# Nanobody design against an RNA 2',3'-cyclic phosphodiesterase

The target is an RNA 2',3'-cyclic phosphodiesterase from Chloroflexota, and the binder is a 116-residue nanobody.

Target sequence: MERIRSFIAIQLPPGVKAELAQLQGRLRPGTEAFVKWVEAEGIHLTLKFLGEVETGRIDGVVAAIAASVPGIGPFHLRLAGLGVFPSLARPRVVWVGVEGEVAKLLGLQRSLEVQLKPLGFPAEARAFTPHLTLGRVRERASAQEQRQLGEMVAATQFGTGSDFEVTSVSLMRSQLTPQGAIYSLISEIGL

Starting nanobody: QVQLVESGGGLVRTGGSLRLSCAASGSDLDGLTFKWYRQAPGLQREWIATIASGGSTTYASSVEGRFTGSRENEETVYLYLNNLEPEDTAVYYCEVLIQDLEEYYWGQGTQVTVSS

Predicted starting complex, target first:
């Protein structure tokens, strides 16, 4: 295949992934039929989803990422908050948010958007809202199942989690399989 | 599932114009980003335009100035092909991206043929 499903992300330390797995375990009972929970080892902070990208364009994307990082430097984030979007009444995604040096995270993301626009990856009109996806509601979920999930998420306590340092930006490949997505690193650029 | 329907292809003479459309159905989320590609016989599929969920557009250098993308609404976009040349003969595809779900879908394509 000459096309790669790819995205730009911040990868998480194993300890943070383990904490997210524990939270997923609290949400999993009664939901597995209609929520596809992300494998904890694959949880990440997406900066930009690129979709299917021709392999001949990958080097240009890597160069754009490299051009976006000068001046940012490493920074710290922490897990903060549990939610859904678009709404608790009709959730499609269950997520955990981040706090900490969010201004640096937002600056990095804006810099990426500037560098990626000429390559055919323009900025979204919607503001970037950093989050860690824990699970996705299956397309066939009923309205009752979605409401059940929203009520469970609203009732689940998760305040502030582990701090972690962001030291790099990764270009990742995603390969969809019946068992879920398989992620592999294409390139990693240090902050 | 999201389904995509391209339309508007056809046969035109050199210098002519066409409007292609791409409509997504089955989606219940805002935030669709549409990309246009084309594939001429014997060549690789080539990205030509992107229309973001907010309406911003970006073009490949091969079509910039001649092709214009626009967004009618959250689920429908157009590609205006102007000053067409025989080299523009290709099957034109749209791809929709659902950024928040990290999903993408393709249409079946619409044929554009430019005669000399």
């Amino acid at each position: 295949m000459e096309r790669i499903r790819s995205f730009i992300a911040i990868q998480l330390p194993p300890g943070v992934k383990a904490e997210l797995a524990q939270l997923q375990g609290r949400l999993r009972p009664g939901t597995e039929a209609f929520v596809k929970w992300v494998e904890a080892e694959g949880i990440h902070l997406t900066l930009k989803f690129l979709g299917e990208v021709e392999t001949g364009r990958i080097d240009g994307v890597v160069a754009a990422i490299a051009a976006s990082v000068p001046g940012i430097g490493p920074f710290h984030l922490r897990l903060a908050g549990l939610g859904v979007f678009p709404s608790l009444a009709r959730p499609r995604v269950v997520w955990v948010g981040v706090e900490g040096e969010v201004a640096k995270l937002l600056g990095l993301q804006r810099s990426l958007e500037v560098q990626l626009k000429p390559l055919g990856f323009p900025a979204e009109a919607r503001a970037f809202t950093p989050h860690l996806t824990l699970g996705r509601v299956r397309e066939r979920a009923s309205a009752q199942e979605q409401r059940q999930l929203g009520e469970m998420v609203a009732a689940t306590q998760f305040g502030t989690g582990s701090d972690f340092e962001v030291t790099s930006v990764s270009l990742m490949r995603s390969q969809l399989t019946p068992q879920g997505a398989i992620y592999s690193l294409i390139s990693e650029i240090g902050l | 599932q999201v389904q995509l329907v391209e339309s508007g292809g056809g046969l035109v003479r050199t210098g002519g114009s066409l409007r292609l459309s791409c409509a997504a159905s089955g989606s219940d989320l805002d935030g669709l980003t549409f990309k246009w590609y084309r594939q001429a016989p014997g060549l690789q599929r080539e990205w030509i335009a992107t229309i973001a969920s907010g309406g911003s557009t970006t073009y490949a250098s091969s079509v910039e100035g001649r092709f214009t993308g626009s967004r009618e609404n959250e689920e429908t976009v157009y590609l205006y092909l102007n000053n067409l040349e025989p080299e523009d003969t290709a099957v034109y595809y749209c791809e929709v991206l659902i950024q928040d779900l990290e999903e993408y879908y393709w249409g079946q394509g619409t044929q554009v043929t430019v005669s000399s």

The site spans target strands bearing Arg5, Phe49, Glu52, Arg92 and Arg136, together with a helix end and loop running from Lys117 to Arg126. Numbering is sequential along each chain and follows no antibody scheme. All structures and binding outcomes here are computed, and none has been measured.

## 1. T58A and Q99Y

Following T58A in CDR2 and Q99Y in CDR3, the complex shows impaired predicted binding relative to the starting nanobody, which remains the baseline. Binder Thr58 originally rests on target Gly120, and binder Gln99 on target Phe49. The candidate cannot be placed reliably, so its contacts offer no explanation.

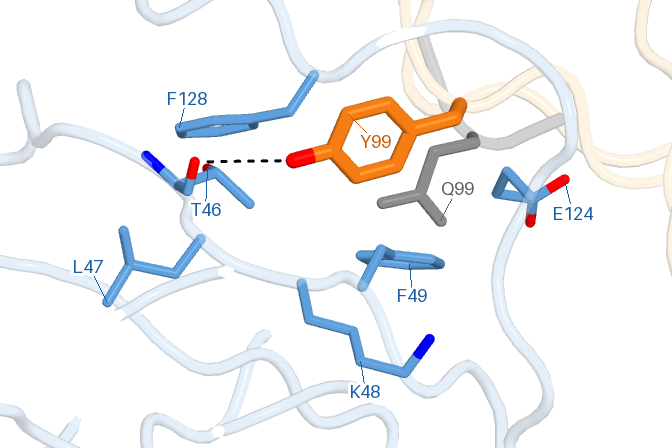
Q99Y near target Lys48, Phe49 and Glu124, with the old side chain gray, the new one orange and target residues blue. The close-ups each come from a single predicted structure, whose polar contacts are dashed; the discussion ignores those that don't recur across predictions.

## 2. T58V

With T58V, predicted binding goes up. Threonine lies against target Gly120, whereas valine also reaches Lys117, Pro118 and Pro122. Replacing a hydroxyl with a methyl probably suits this proline-rich surface. Elsewhere, binder Glu103 gains a salt bridge to target Arg92, and binder Leu29 leaves target Pro86. T58V enters the baseline.

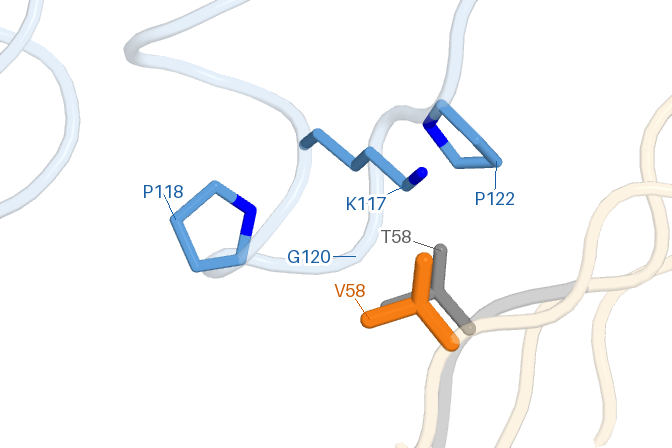
T58V beside target Lys117, Pro118, Gly120 and Pro122.

## 3. K35E and D100H

Set against the baseline, the K35E and D100H candidate is predicted to bind far more weakly. Lys35 in CDR1 donates a hydrogen bond to the backbone of target Leu50, which glutamate cannot do. Asp100 in CDR3 forms a salt bridge with target Arg126, which histidine cannot replace. Either loss could matter, but no dependable structure emerges. Both edits are dropped.

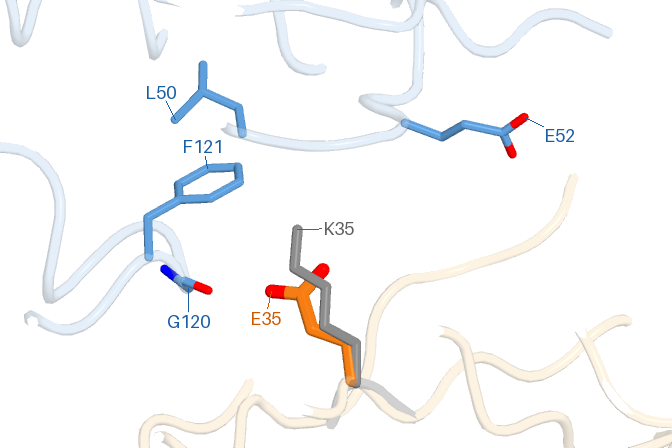
K35E laid onto the earlier design's pose, near target Leu50, Glu52 and Phe121.

## 4. L101H

For predicted binding, L101H is highly detrimental. In CDR3, Leu101 lies against target Arg92. The histidine's placement is uncertain, but a rigid, polar ring may substitute poorly for an aliphatic chain there. Leucine stays.

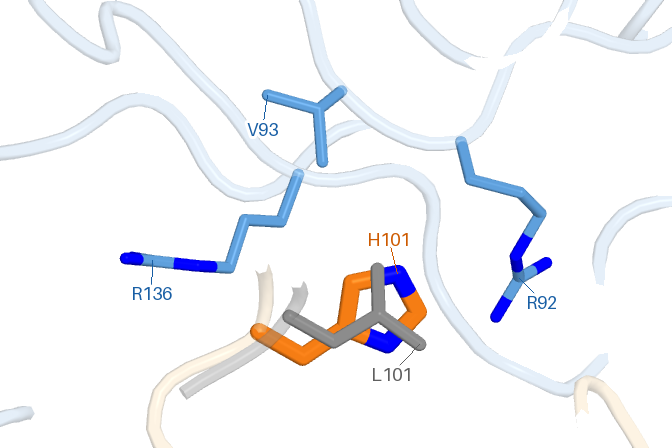
L101H with target Arg92, Val93 and Arg136.

## 5. E102D

One would expect the E102D candidate to bind far more weakly than the baseline. Glu102 in CDR3 forms a salt bridge with target Arg136, hydrogen-bonds to Thr46, leans on Phe49 and bonds through its backbone to Arg5. Aspartate keeps the charge but is one carbon shorter, suggesting that reach matters, although no reliable structure confirms this. Glutamate is retained.

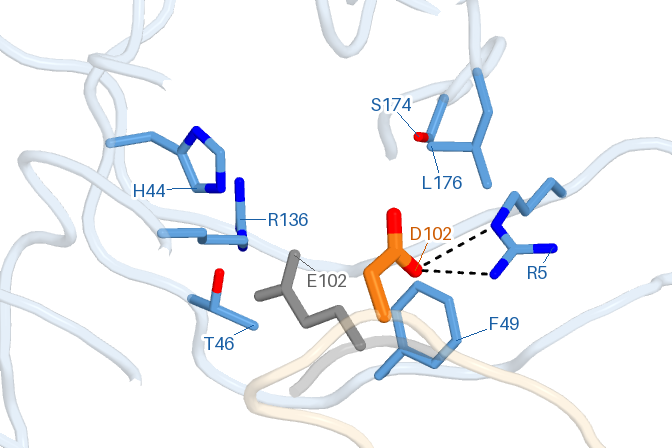
E102D among target Arg5, Thr46, Phe49 and Arg136.

## 6. T33H and Y104K

Following T33H and Y104K, modelled binding is severely impaired. In the baseline, binder Thr33 hydrogen-bonds to target Glu124, while binder Tyr104 covers target Arg5 and Phe49 and bonds to Glu52. Lysine might be repelled by that arginine, but the geometry is unresolved and the edits cannot be separated. Neither is kept.

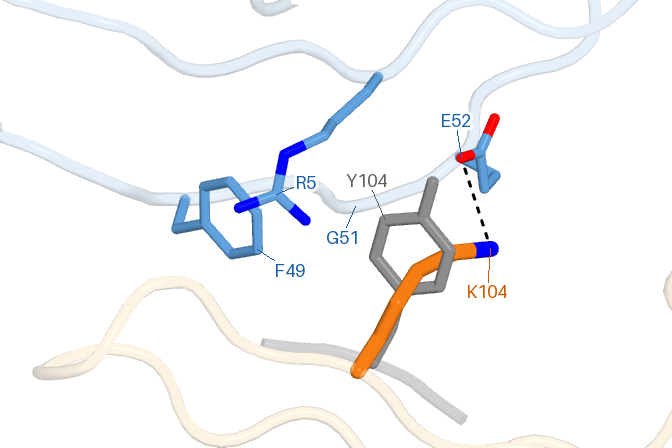
Y104K near target Arg5, Phe49 and Glu52.

## 7. S56V and V58E

With S56V and V58E in CDR2, predicted binding goes down. Binder Ser56 only grazes target Lys117 and Pro122, while binder Val58 sits against the patch they border. Glutamate may be too polar for that surface despite the nearby lysine, though this candidate has no trustworthy placement and S56V could contribute. The baseline stands.

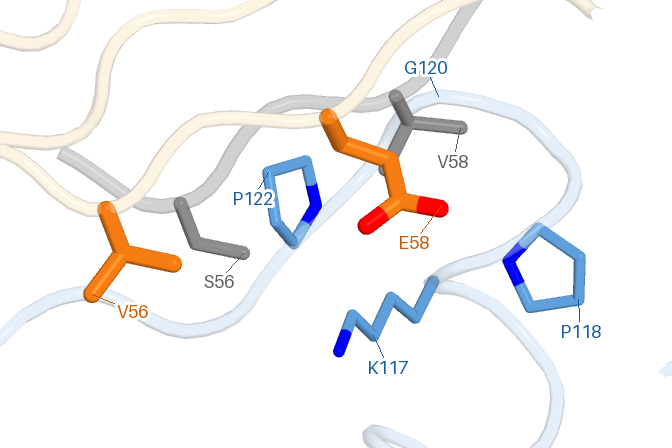
V58E and S56V beside target Lys117, Pro118, Gly120 and Pro122.

## 8. Y105E

Compared with the baseline, the Y105E candidate is predicted to bind more weakly. Tyr105 in CDR3 just brushes target Glu139, and its replacement finds no lasting partner. Repulsion between the acids is possible, but the contacts do not explain the decline. Tyrosine stays.

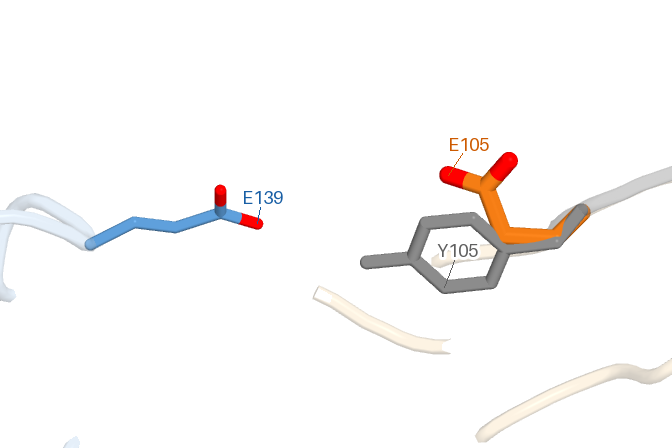
Y105E with target Glu139.

## 9. A52S

For computed binding, A52S is detrimental. Both alanine and serine at this CDR2 position rest on target Pro122, so the contacts alone give no reason. The hydroxyl may shed water without gaining a hydrogen bond in return. The edit is dropped.

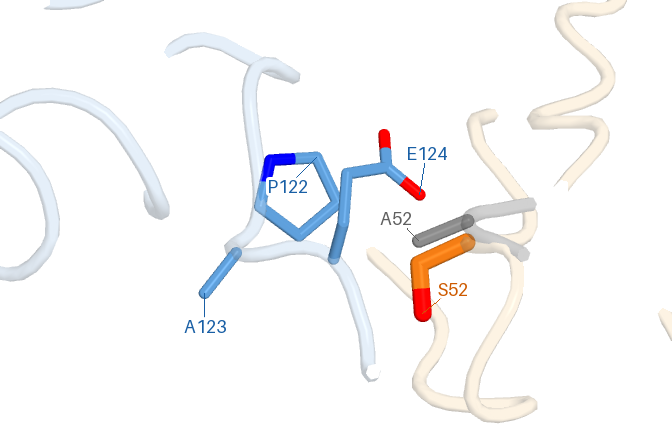
A52S near target Pro122, Ala123 and Glu124.

## 10. G31F and D100L

One would expect the G31F and D100L candidate to bind much more tightly than the baseline. Gly31 in CDR1 hardly reaches target Glu124 and Arg126, whereas phenylalanine lies against Ala125 and Arg126. Binder Leu100 gives up aspartate's salt bridge to target Arg126 and instead packs against that residue and Phe85.

Binder Tyr104 also gains contact with target Gly51, while binder Thr33 and Ser53 lose their hydrogen bonds to target Glu124. Added nonpolar packing appears to outweigh the polar losses, though neither edit can be credited alone. Both enter the baseline.

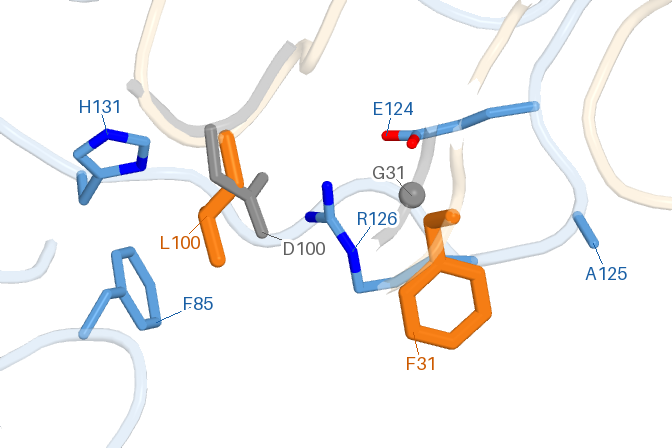
D100L and G31F with target Phe85, Ala125 and Arg126.

## 11. E103K

Following E103K in CDR3, the complex shows poorer predicted binding. The charge reversal trades a salt bridge with target Arg92 for one with target Glu139, which also gains a hydrogen bond from binder Tyr105. The arginine pairing seems the more valuable, and glutamate is retained.

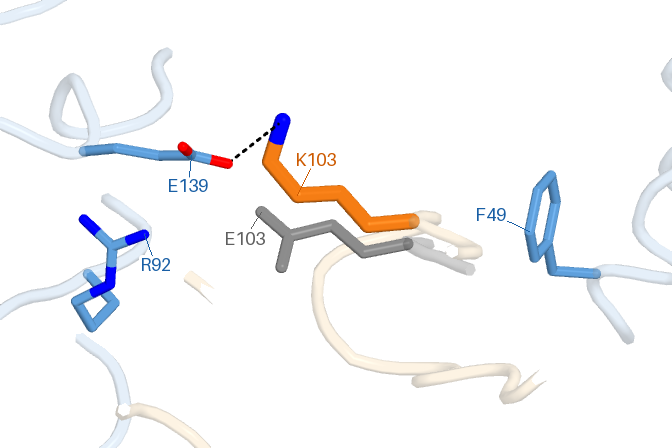
E103K with target Phe49, Arg92 and Glu139.

## 12. L101E and Y104R

With L101E and Y104R, predicted binding falls sharply. Charges replace both the binder leucine on target Arg92 and the binder tyrosine spanning target Arg5, Phe49, Gly51 and Glu52. Each has an opposite charge nearby, which apparently is not enough, but the bound arrangement is too uncertain to say why. Neither edit is kept.

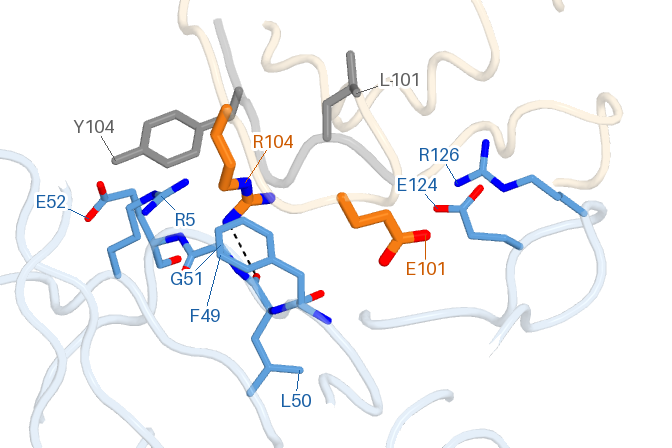
Y104R and L101E with target Arg5, Phe49, Glu52 and Arg126.

## 13. L101T

Against the baseline, the L101T candidate is modelled as a far weaker binder. Where leucine packs against target Arg92, the shorter threonine only skims Arg92 and Arg136. Binder Asp28 loses its salt bridge to target Arg92, and binder Glu103 ends up near the like-charged target Glu139. The position probably needs a longer nonpolar chain, and leucine stays.

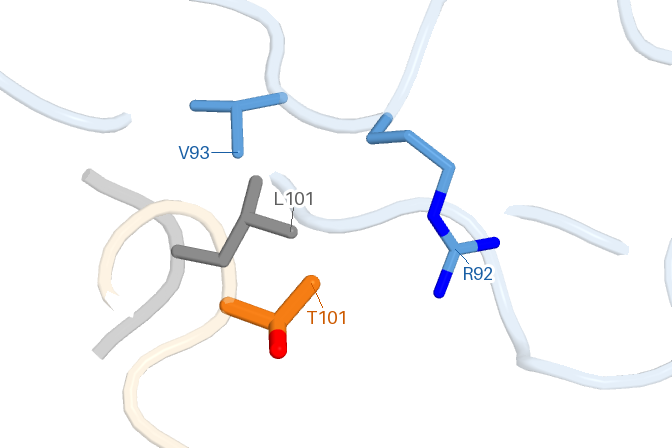
L101T beside target Arg92 and Val93.

## 14. G54S and Y104N

For predicted binding, G54S with Y104N is beneficial. Ser54 in CDR2 settles against target Ala125, which glycine scarcely met. Binder Asn104 keeps contact with target Phe49 and hydrogen-bonds to Arg5, giving up tyrosine's contacts with Gly51 and Glu52.

Binder Lys35 and Tyr37 now bond to the backbone of target Glu52, and the backbone of binder Trp47 to target Glu54, although binder Leu97 leaves target Phe49. A smaller neutral residue at 104 may let this face seat better, but the edits are not tested separately. Both enter the baseline.

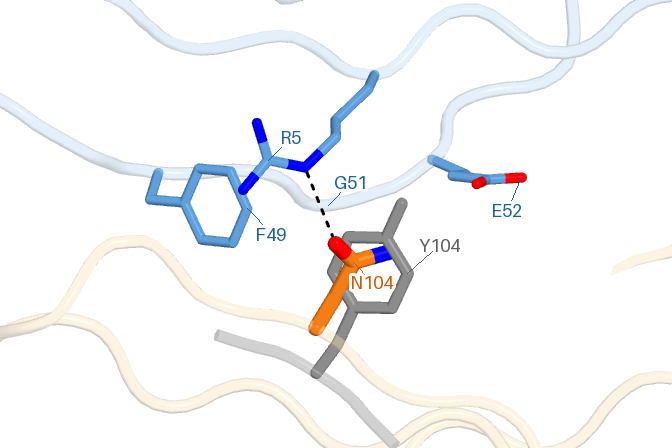
Y104N near target Arg5, Phe49, Gly51 and Glu52.

## 15. E102W

One would expect the E102W candidate to bind much more weakly than the baseline. Tryptophan touches target Phe7, His44, Thr46 and Phe49, but forfeits the Arg136 salt bridge and the Thr46 hydrogen bond. Binder Lys35, Tyr37 and Glu95 lose their bonds to the backbone of target Glu52, with the latter two engaging target Arg3 instead. Bulk seems unable to replace glutamate's polar contacts, and the baseline stands.

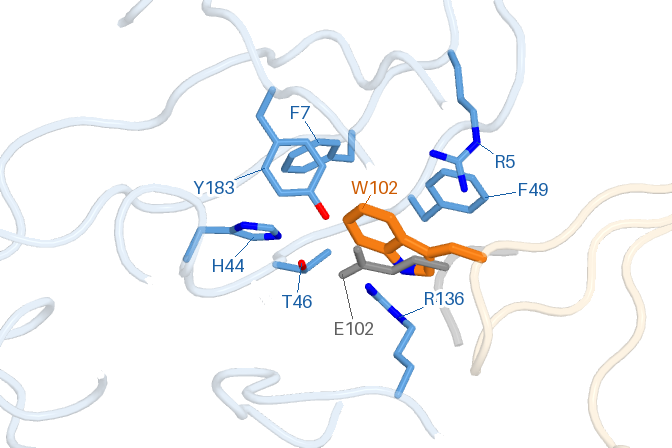
E102W among target Phe7, His44, Thr46, Phe49 and Arg136.

## 16. F31D and L101M

Following F31D and L101M, predicted binding is about unchanged. Binder Asp31 loses phenylalanine's contact with target Ala125 and gains a salt bridge to Arg126, but sits near acidic Glu124. Binder Met101 preserves packing on target Arg92, adds Val93 and bonds through its backbone to Arg136. Binder Asp30, Ser54 and Gln99 also gain polar contacts with the target loop. The edits may each be tolerated or may offset one another, and neither is carried forward.

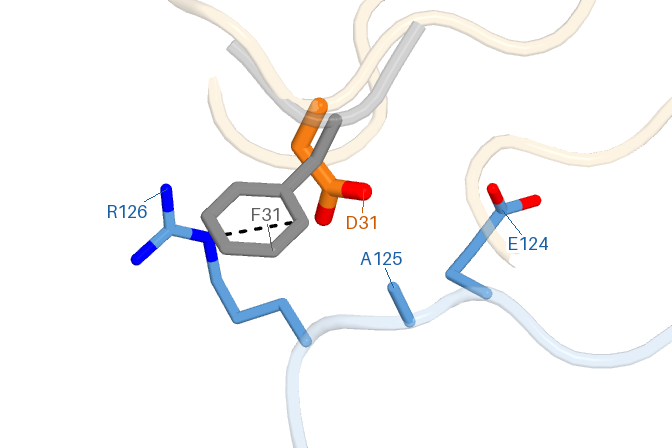
F31D beside target Glu124, Ala125 and Arg126.

## 17. T50R

With T50R, predicted binding drops steeply. Thr50 in CDR2 hydrogen-bonds to the backbone of target Gly120 and touches Pro122. Arginine loses that bond and, while pairing with target Glu124, approaches positively charged Lys48. Binder Ser53 and Ser54 gain hydrogen bonds, but binder Lys35 and Tyr37 lose theirs to target Leu50 and Glu52, respectively. The long, charged chain probably unsettles its neighbours, and threonine stays.

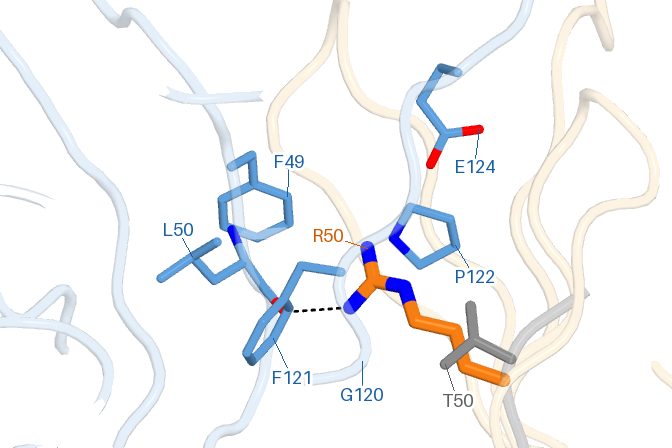
T50R with target Gly120, Phe121, Pro122 and Glu124.

## The resulting design

The best design is candidate 14, which carries G31F, G54S, T58V, D100L and Y104N. It has a confidently modelled interface and is predicted to bind far better than the starting nanobody.

Final sequence: QVQLVESGGGLVRTGGSLRLSCAASGSDLDFLTFKWYRQAPGLQREWIATIASSGSTVYASSVEGRFTGSRENEETVYLYLNNLEPEDTAVYYCEVLIQLLEENYWGQGTQVTVSS

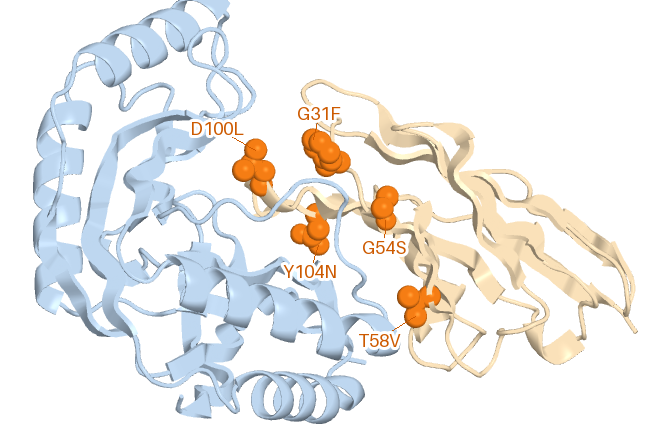
The whole final complex, with the target pale blue, the binder pale orange and side chains that differ from the start as orange spheres.

## What this target wants from a binder

In CDR3, the predictions favor glutamate at 102, reaching target Thr46 and Arg136. They also favor surrounding target Arg92 with an acid at binder position 103 and a long nonpolar chain at 101, either leucine or possibly methionine.

Along target Lys117 to Pro122, they favor compact CDR2 residues: Thr50 for its hydrogen bond to the target backbone, and nonpolar Ala52 and Val58. Binder Phe31 and Leu100 are favored together around target Arg126. Small, neutral binder Ser54 and Asn104 are likewise supported only as a pair.

The predictions argue against shortening or enlarging binder Glu102, polar residues at 101, a hydroxyl at 52, arginine at 50, lysine at 103 and glutamate at 105. Positive charge at 104 is also suspect, though seen only alongside other edits. A new salt bridge or broader packing is generally not favored when it displaces the binder's hydrogen bonds to the backbone of target Leu50 and Glu52.